# Mutating a minibinder against a pyridoxamine 5'-phosphate oxidase domain

The binder covered a patch of β-strands on its target, bordered by loops and helices, where nonpolar side chains lay among polar and charged ones. The target was a pyridoxamine 5'-phosphate oxidase N-terminal domain-containing protein from Desulfarculaceae, possibly a single domain of it. All structures and binding outcomes here were predicted by a model, and none was measured.

Target sequence: MLEDMLALVRGNHLCVLATVHQGEPHTSLMAYLSGEGGRRVYLITSSQTQKYRNVLAEPRVSLLIDDRREAAQVGAVKALSLSGACAPAPPEEQEELKARFARELSHLAGIVADPAAVVLAVQVRAMQLLAGPTQSSYVELD

Starting minibinder, 87 residues: GVERRYRRLERAFRRSRTARGKAEVAHQAGLFLYLLSPFSPGEAARYRPSVRRLLEEAREALREDPDLPPSEARFYEAELAFIEDVL

Structure prediction before any mutation:
Amino acid sequence: MLEDMLALVRGNHLCVLATVHQGEPHTSLMAYLSGEGGRRVYLITSSQTQKYRNVLAEPRVSLLIDDRREAAQVGAVKALSLSGACAPAPPEEQEELKARFARELSHLAGIVADPAAVVLAVQVRAMQLLAGPTQSSYVELD
Amino acid sequence: GVERRYRRLERAFRRSRTARGKAEVAHQAGLFLYLLSPFSPGEAARYRPSVRRLLEEAREALREDPDLPPSEARFYEAELAFIEDVL
Repeated sequence: MLEDMLALVRGNHLCVLATVHQGEPHTSLMAYLSGEGGRRVYLITSSQTQKYRNVLAEPRVSLLIDDRREAAQVGAVKALSLSGACAPAPPEEQEELKARFARELSHLAGIVADPAAVVLAVQVRAMQLLAGPTQSSYVELD
Repeated sequence: GVERRYRRLERAFRRSRTARGKAEVAHQAGLFLYLLSPFSPGEAARYRPSVRRLLEEAREALREDPDLPPSEARFYEAELAFIEDVL
């Protein structure tokens, strides 16, 4: 159950991020990298973007991850909803995380060295897996 | 449905007065197509060229905007390029 959820996090690199700004929801399509076996999600942005400001002001976020690109048909798509707190990754982790983004997501390689580049870390608190019209599972993480 | 949603996005794109605004609307158009494609692949295919055009126009606007900090513009452009590749 939990391992299926963690495997989906580890096996994908694309998510829909939901943030809040002054009570208004905002969604965006983002690349991500996973950490802690899938219990942590990393995103990269610029400290000069609204996305970054939204997270600083309201760290509670939701992520949607699914395997729509791997599924044989729409009815076989597994969708994972994650909730957690998002904040800049610890300063001591930033350099290595940026190097990971540059290696694994080539479209970001030229941006990673920019002084405004910042990696955000989502500490996942809960996951809900939908694996068909009648199958859902929910897990809270420590 | 789909045609009305796309036309709203295109109107918002054309009304945007800043490169940031254009980039945001193009991003939302890309997200719309991404969410649509497993459920209505024919409709997604129909609008994909139009959405790619918005993404390309937004990327050009980002490169040409003298008031946008270069690092911010690079991040928006990289995001739009990523979305274009996903589609």

The binder met this surface with its second and fourth helices. Each mutant was made from the working design, the best sequence up to that point, and compared with it. Target residues are always labelled as such; all others are the binder's.

## L31I, S71T, E72D and R74Y

L31 on helix 2 rested against target V16, T27 and L29. On helix 4, S71 and E72 met target Q48, and R74 formed a salt bridge with target D114. The calculation strongly disfavored this mutant.

I31 touched target T27 and S28 but left the nonpolar V16 and L29. T71 and D72 only grazed the surface, and Y74 lost the salt bridge. Any of these losses could have contributed.

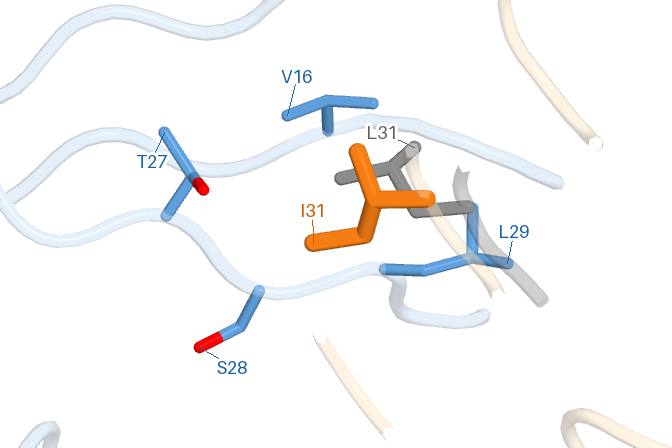
L31I beside target V16, T27, S28 and L29, with the old side chain gray, the new one orange and target residues blue. Only one of the repeated predictions is pictured each time, with dashes for its possible hydrogen bonds; the description keeps to bonds found in a majority of the models.

## P69I, R74D, F75H and I83R

F75 on helix 4 lay against target I44, T45, S46 and I111, next to the R74 salt bridge. P69, in a loop, brushed target Q48, and I83 brushed target L29. The combination was heavily disfavored.

The model could not place the binder reliably. Aspartate may have repelled target D114, and histidine may have been too polar for the phenylalanine's site.

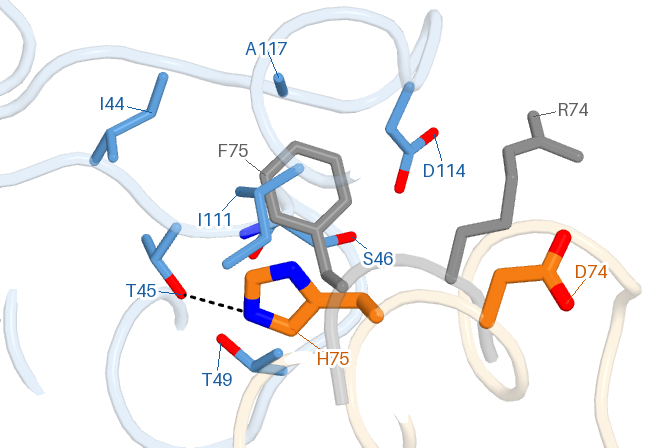
F75H and R74D near target I44, T45, S46, I111 and D114.

## L31V, L68I and A78E

L31 contacted target V16, T27 and L29, A78 on helix 4 touched target I111, and loop residue L68 had no lasting partner. The calculation favored this mutant, and it became the working design.

V31 kept the leucine's partners and added target S28, suggesting that the shorter side chain sat well on the strand. E78 lay against target G110, while I68 stayed out of contact. F75 gained target D114, F82 gained target L108 and V86 gained target L29. This broader packing may have outweighed the loss of the R74 salt bridge and of a backbone hydrogen bond from L35 to target R68.

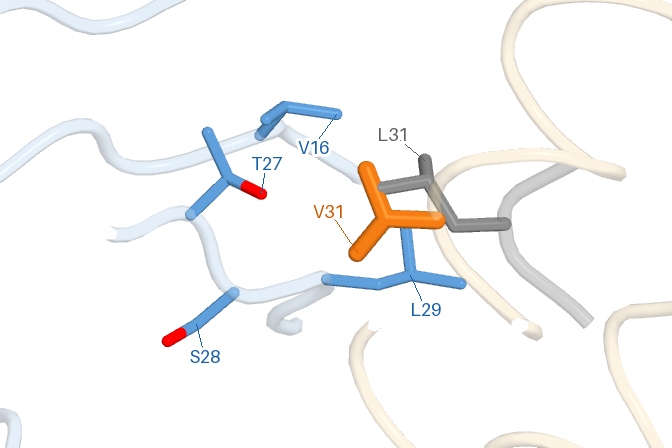
L31V against target V16, T27, S28 and L29.

## S16A, E64R and I83T

S16 in a loop and E64 on helix 3 were off the interface, and I83 just reached target L29. These mutations were disfavored by a wide margin.

The new residues made much the same contacts, but V31 lost target T27 and E72 lost target Q48, while H27 and F82 gained packing with target L29. Such small shifts did not readily explain so large a drop.

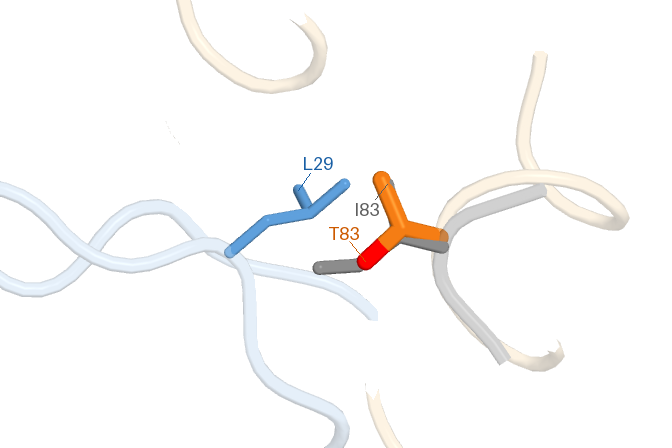
I83T next to target L29.

## H27S, V31H and F82W

H27 touched target S28 and hydrogen-bonded to the backbone of target L29, with V31 on the same strand. F82 nestled among target L14, M30, A31, H107 and L108. The mutant was strongly disfavored.

No dependable binding arrangement emerged. Serine may have been too short for the hydrogen bond, while histidine and tryptophan may have crowded their sites.

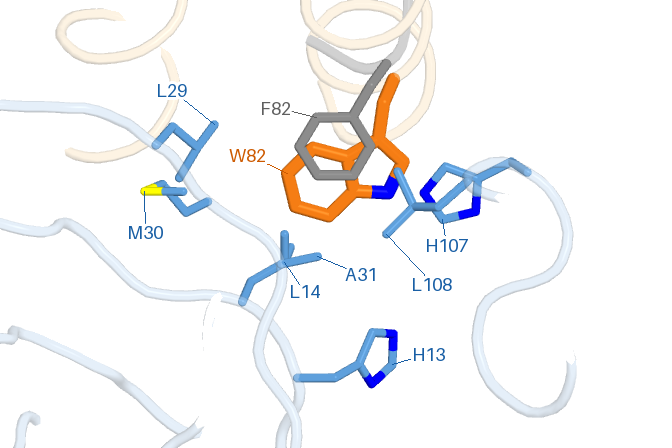
F82W among target L14, M30, A31, H107 and L108.

## V31T, E72A, F75Y and Y76V

V31 covered target V16 and T27 through L29, and F75 now met target T45, S46, T49, I111 and D114. E72 and, more lightly, Y76 touched the target loop around Q48. The calculation disfavored this set sharply.

T31 added a hydrogen bond to the backbone of target L29, and Y75 added others to target T45 and the backbones of target I44 and S46. A72 and V76 stayed by the loop, but E24 lost its bond to target H26 and F82 lost target L108. A buried hydroxyl must give up its water, and the new bonds may not have repaid that cost.

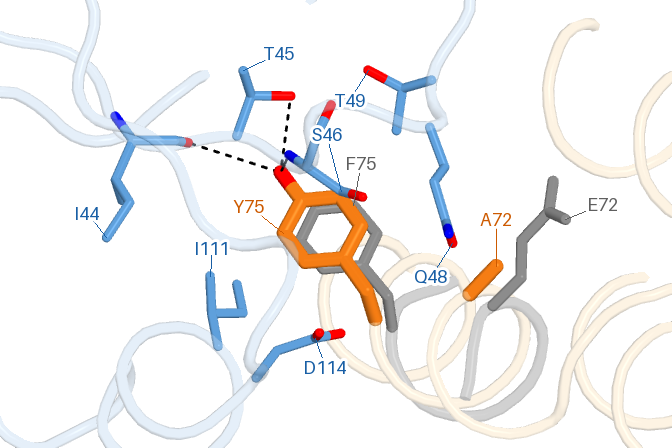
F75Y and E72A with target I44, T45, S46, Q48 and I111.

## V25A, D65S and I83T

Neither V25 on helix 2 nor loop residue D65 held the target, and I83 skimmed target L29. This mutant was disfavored.

T83 settled against target L29, and a few contacts appeared elsewhere, including a hydrogen bond from S71 to target D114. However, V31, F75 and E78 lost target T27, T49 and G110, respectively. The mixed exchange pointed to no single cause.

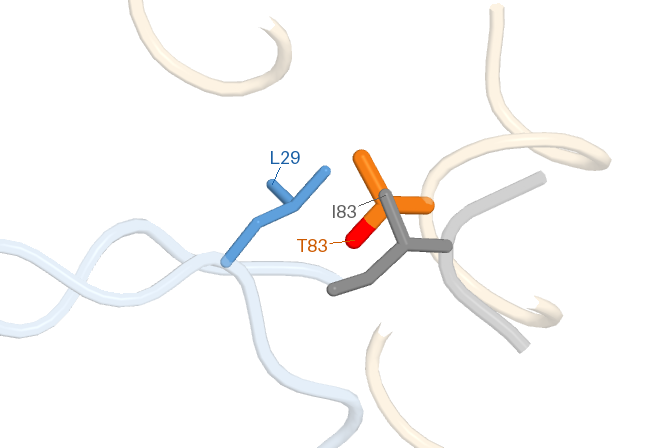
I83T alongside target L29.

## A81K, I83T and E84L

Of these helix 4 residues, only I83 reached the target, lightly, at L29. The calculation disfavored the mutant.

The contacts were essentially unchanged and offered no explanation. I83T had now appeared in three disfavored mutants, hinting that a polar side chain suited this spot poorly, although it was never tested alone.

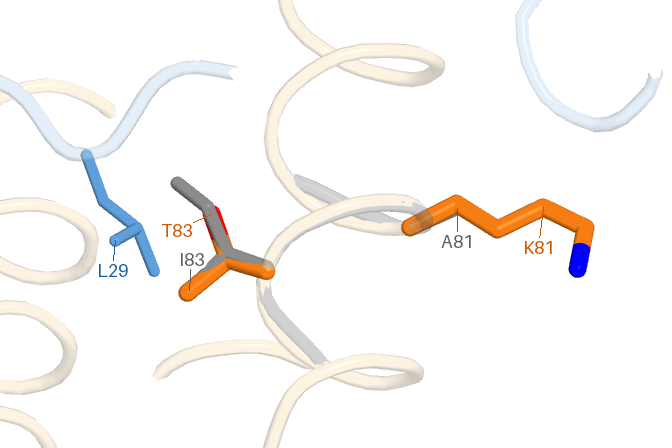
I83T and A81K, shown with target L29.

## Y34I, L35F, F75H and F82T

Y34 spanned target L14, V16, L29 and R68, and L35 touched target V16. F75 and F82 occupied their sites by target I111 and M30. Together the mutations were heavily disfavored.

The binder's placement became uncertain, plausibly because three large aromatic side chains gave way to smaller ones, removing packing surface from both helices.

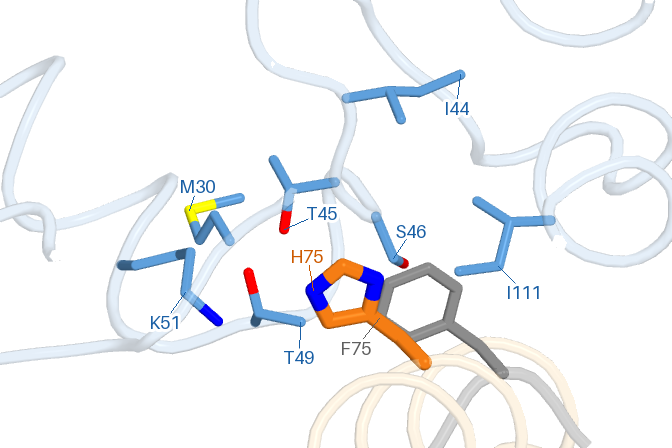
F75H near target I44, T45, S46, T49 and I111.

## P38K, E72K, F75L and F82A

P38 leaned on target R68 and E72 on target Q48, while F75 and F82 lay against target I111 and M30, among others. The calculation strongly disfavored the result.

It found no trustworthy position for the binder. Losing both rings probably left their sites underfilled, and K38 may have brought a like charge close to target R68.

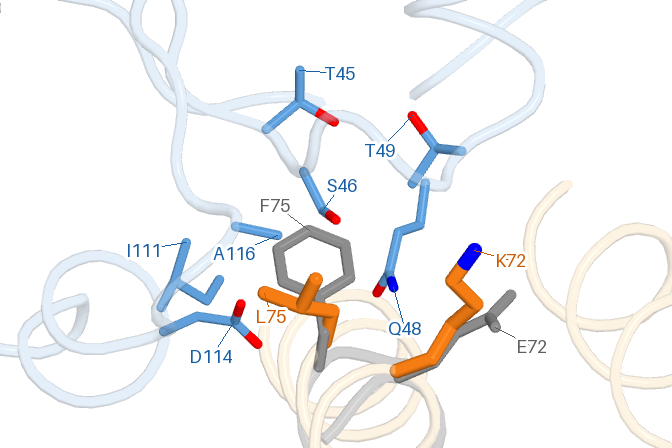
F75L and E72K, superimposed on the working design's pose, with target T45, S46, Q48 and I111.

## V31W, I83W and V86I

V31, I83 and V86 all bordered target L29, with V31 also on target V16 and V86 on target L14. This mutant was disfavored by a large margin.

The complex could not be modelled with confidence. All three side chains grew around the same target leucine, so crowding was a likely cause.

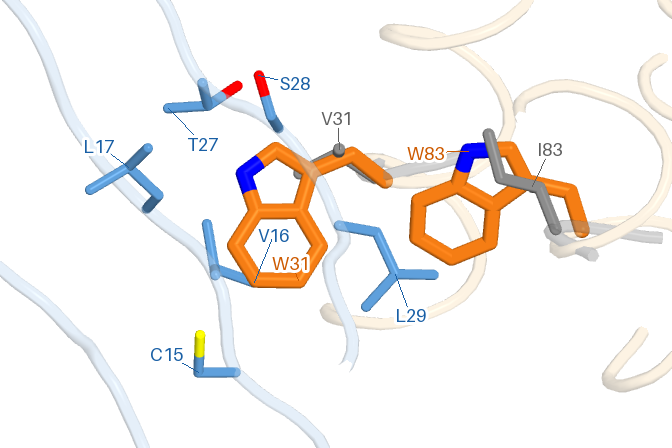
V31W and I83W, overlaid on the working design's pose, by target V16, T27, S28 and L29.

## E24M, E72Q and F75L

E24 hydrogen-bonded to target H26, E72 touched target Q48, and F75 reached from target T45 across to target D114. The mutations were strongly disfavored.

Q72 formed a hydrogen bond with target Q48, but M24 lost touch with the target and L75 retained only target S46 and I111. Leucine apparently could not cover the surface that the flat ring had, though the lost E24 bond may also have mattered.

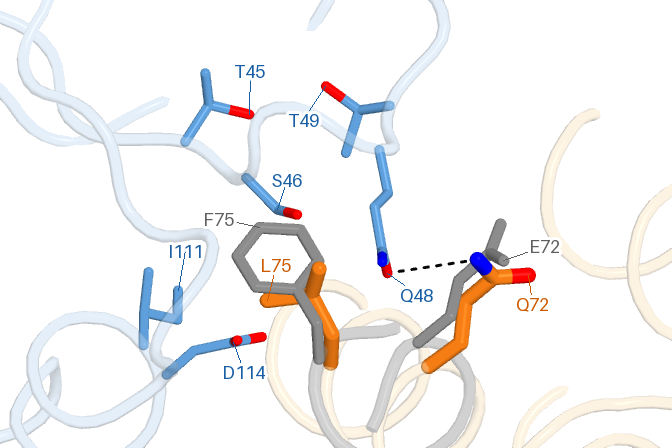
F75L and E72Q beside target T45, S46, Q48, T49 and I111.

## H27Q, V31L, E78A and A81E

H27 and V31 lay along the target strand at S28 and L29, E78 met target G110, and A81 had no partner. The calculation disfavored this mutant heavily.

Restoring L31 and A78 brought back starting contacts, including the R74 salt bridge, while F82 lost target L108 and V86 lost target L29. Neither Q27 nor E81 engaged the target. The reversions and the missing H27 hydrogen bond could each have been costly.

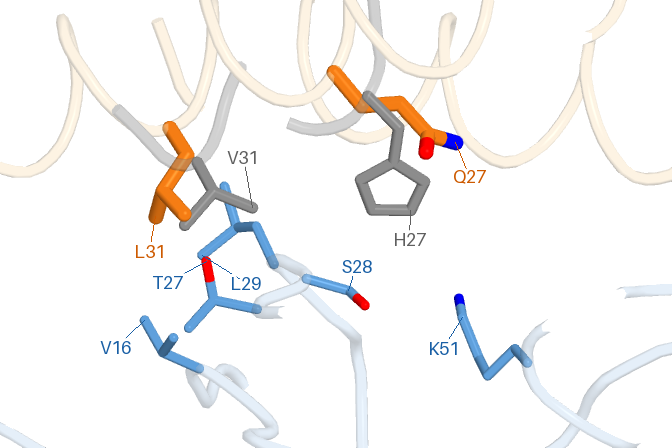
V31L and H27Q along target V16, T27, S28 and L29.

## V31A, F39D and F82H

V31 sat over target V16 and L29, F39 grazed target V74 and V77, and F82 filled the site around target M30. The mutant was sharply disfavored.

The model settled on no clear binding mode. All three mutations reduced nonpolar surface, which probably mattered most at the closely packed positions 31 and 82.

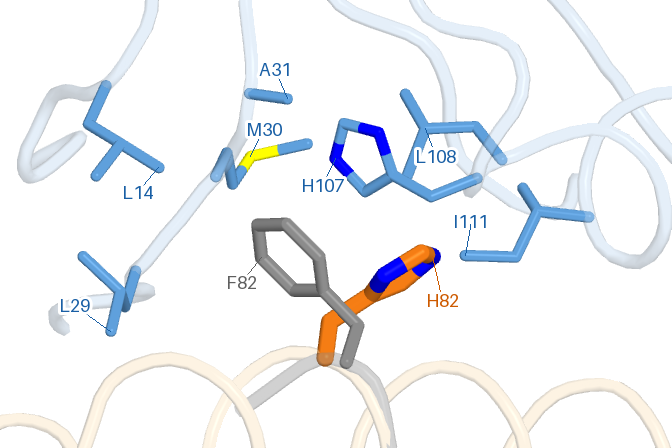
F82H, placed on the working design's pose, among target L14, M30, A31, H107 and L108.

## F39R, L54F, D65S and A81K

F39 on helix 2 made glancing contact with target V74 and V77, while L54 on helix 3, D65 and A81 made none that persisted. This mutant was favored by the calculation, and all four mutations entered the working design.

None of the new side chains held the target, though E24 now leaned against target H26 as well as bonding to it. The contacts explained little of the gain, which might have come from a change in the binder's own packing or surface charge.

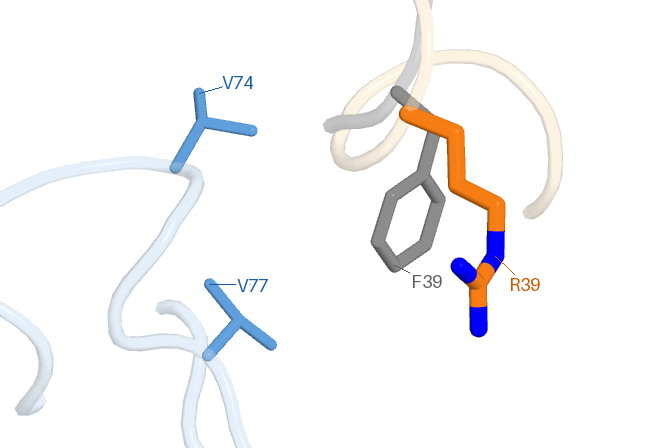
F39R, shown with target V74 and V77.

## R20H, F75L, E79D and I83L

E79 formed a salt bridge with target K51, F75 lay between target T45 and I111, and I83 now rested on target L29. R20 had no regular partner. The calculation strongly disfavored the mutant.

The binder had no well-defined position. Aspartate keeps glutamate's charge with less reach, so a strained salt bridge may have compounded the loss of the F75 ring.

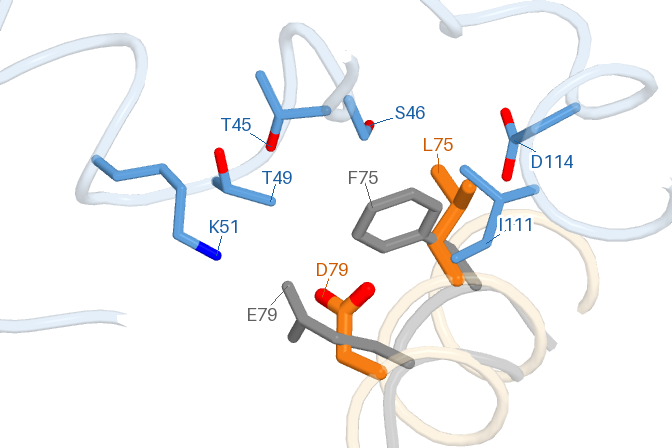
F75L and E79D, mapped onto the working design's pose, near target T45, S46, K51 and I111.

## V31R, L55V, F75D and Y76L

V31 covered target V16 and L29, F75 held its site by target I111, and Y76 brushed target Q48 and T49. L55 on helix 3 was off the interface. The set was heavily disfavored.

The binder adopted a different pose. D75 formed a salt bridge with target K51 and hydrogen bonds to the backbones of target Q50 and K51, while R31 scarcely reached target L29 and L76 lost contact. The new charges probably could not be buried where nonpolar side chains had been.

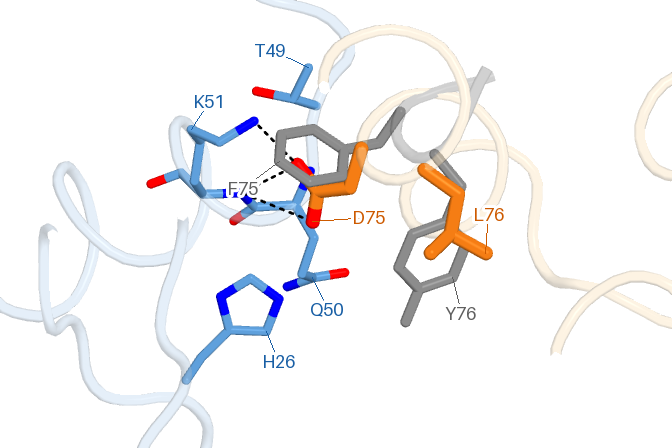
F75D and Y76L near target T49, Q50 and K51, with the earlier binder superimposed on the new pose.

## E24K, L35H and I83R

E24 bonded to target H26, L35 touched target V16, and I83 lay against target L29. The calculation disfavored these mutations by a wide margin.

No reliable complex was predicted. Reversing the charge at position 24 may have broken its hydrogen bond, and histidine and arginine were probably poor partners for the nonpolar target V16 and L29.

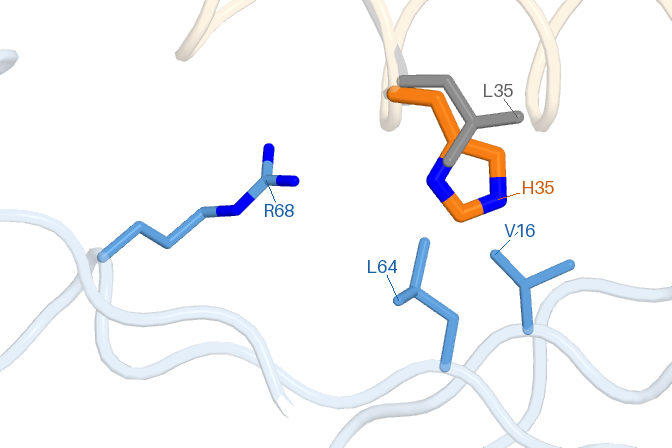
L35H, overlaid on the working design's pose, with target V16, L64 and R68.

## The resulting design

The best design carried L31V, L68I and A78E, followed by F39R, L54F, D65S and A81K. The calculation strongly favored it over the start and predicted its interface with confidence.

Final sequence: GVERRYRRLERAFRRSRTARGKAEVAHQAGVFLYLLSPRSPGEAARYRPSVRRFLEEAREALRESPDIPPSEARFYEEELKFIEDVL

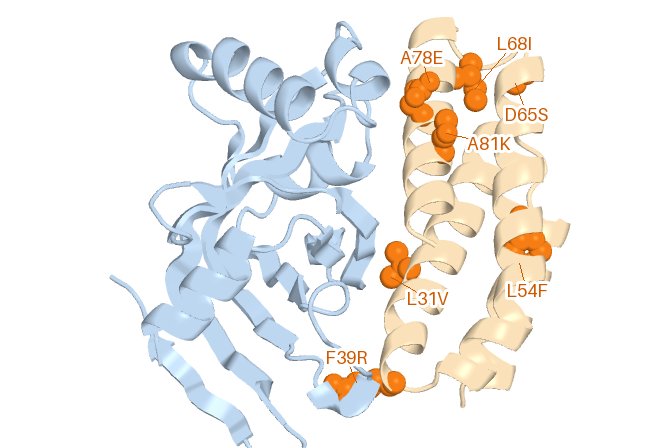
The whole final complex, with the target pale blue, the binder pale orange and side chains that differ from the start as orange spheres.

## What this target wants from a binder

The predictions favored nonpolar cover for the strand surface at target L14, V16 and L29. This came from a compact valine at position 31, an aromatic Y34, and the aliphatic L35, I83 and V86. They also favored phenylalanine at both 75 and 82, one ring lying between target T45 and I111 and the other among target M30, A31 and L108. Every mutant that replaced either ring was strongly disfavored, though each carried other mutations too.

Around this core, the favored designs kept polar side chains with specific partners: E24 with target H26, H27 and Q28 with the backbone of target L29 and T27, and E79 with target K51. The R74 salt bridge was dispensable, and positions 39, 78 and 81 accepted charges.

The predictions argued against combinations that put bulky, polar or charged residues at 31, or polar ones at 75, 82 or 83. Extra hydrogen bonds did not rescue such mutants. Overall, they favored well-fitted nonpolar side chains at the center, with the surrounding polar contacts kept intact.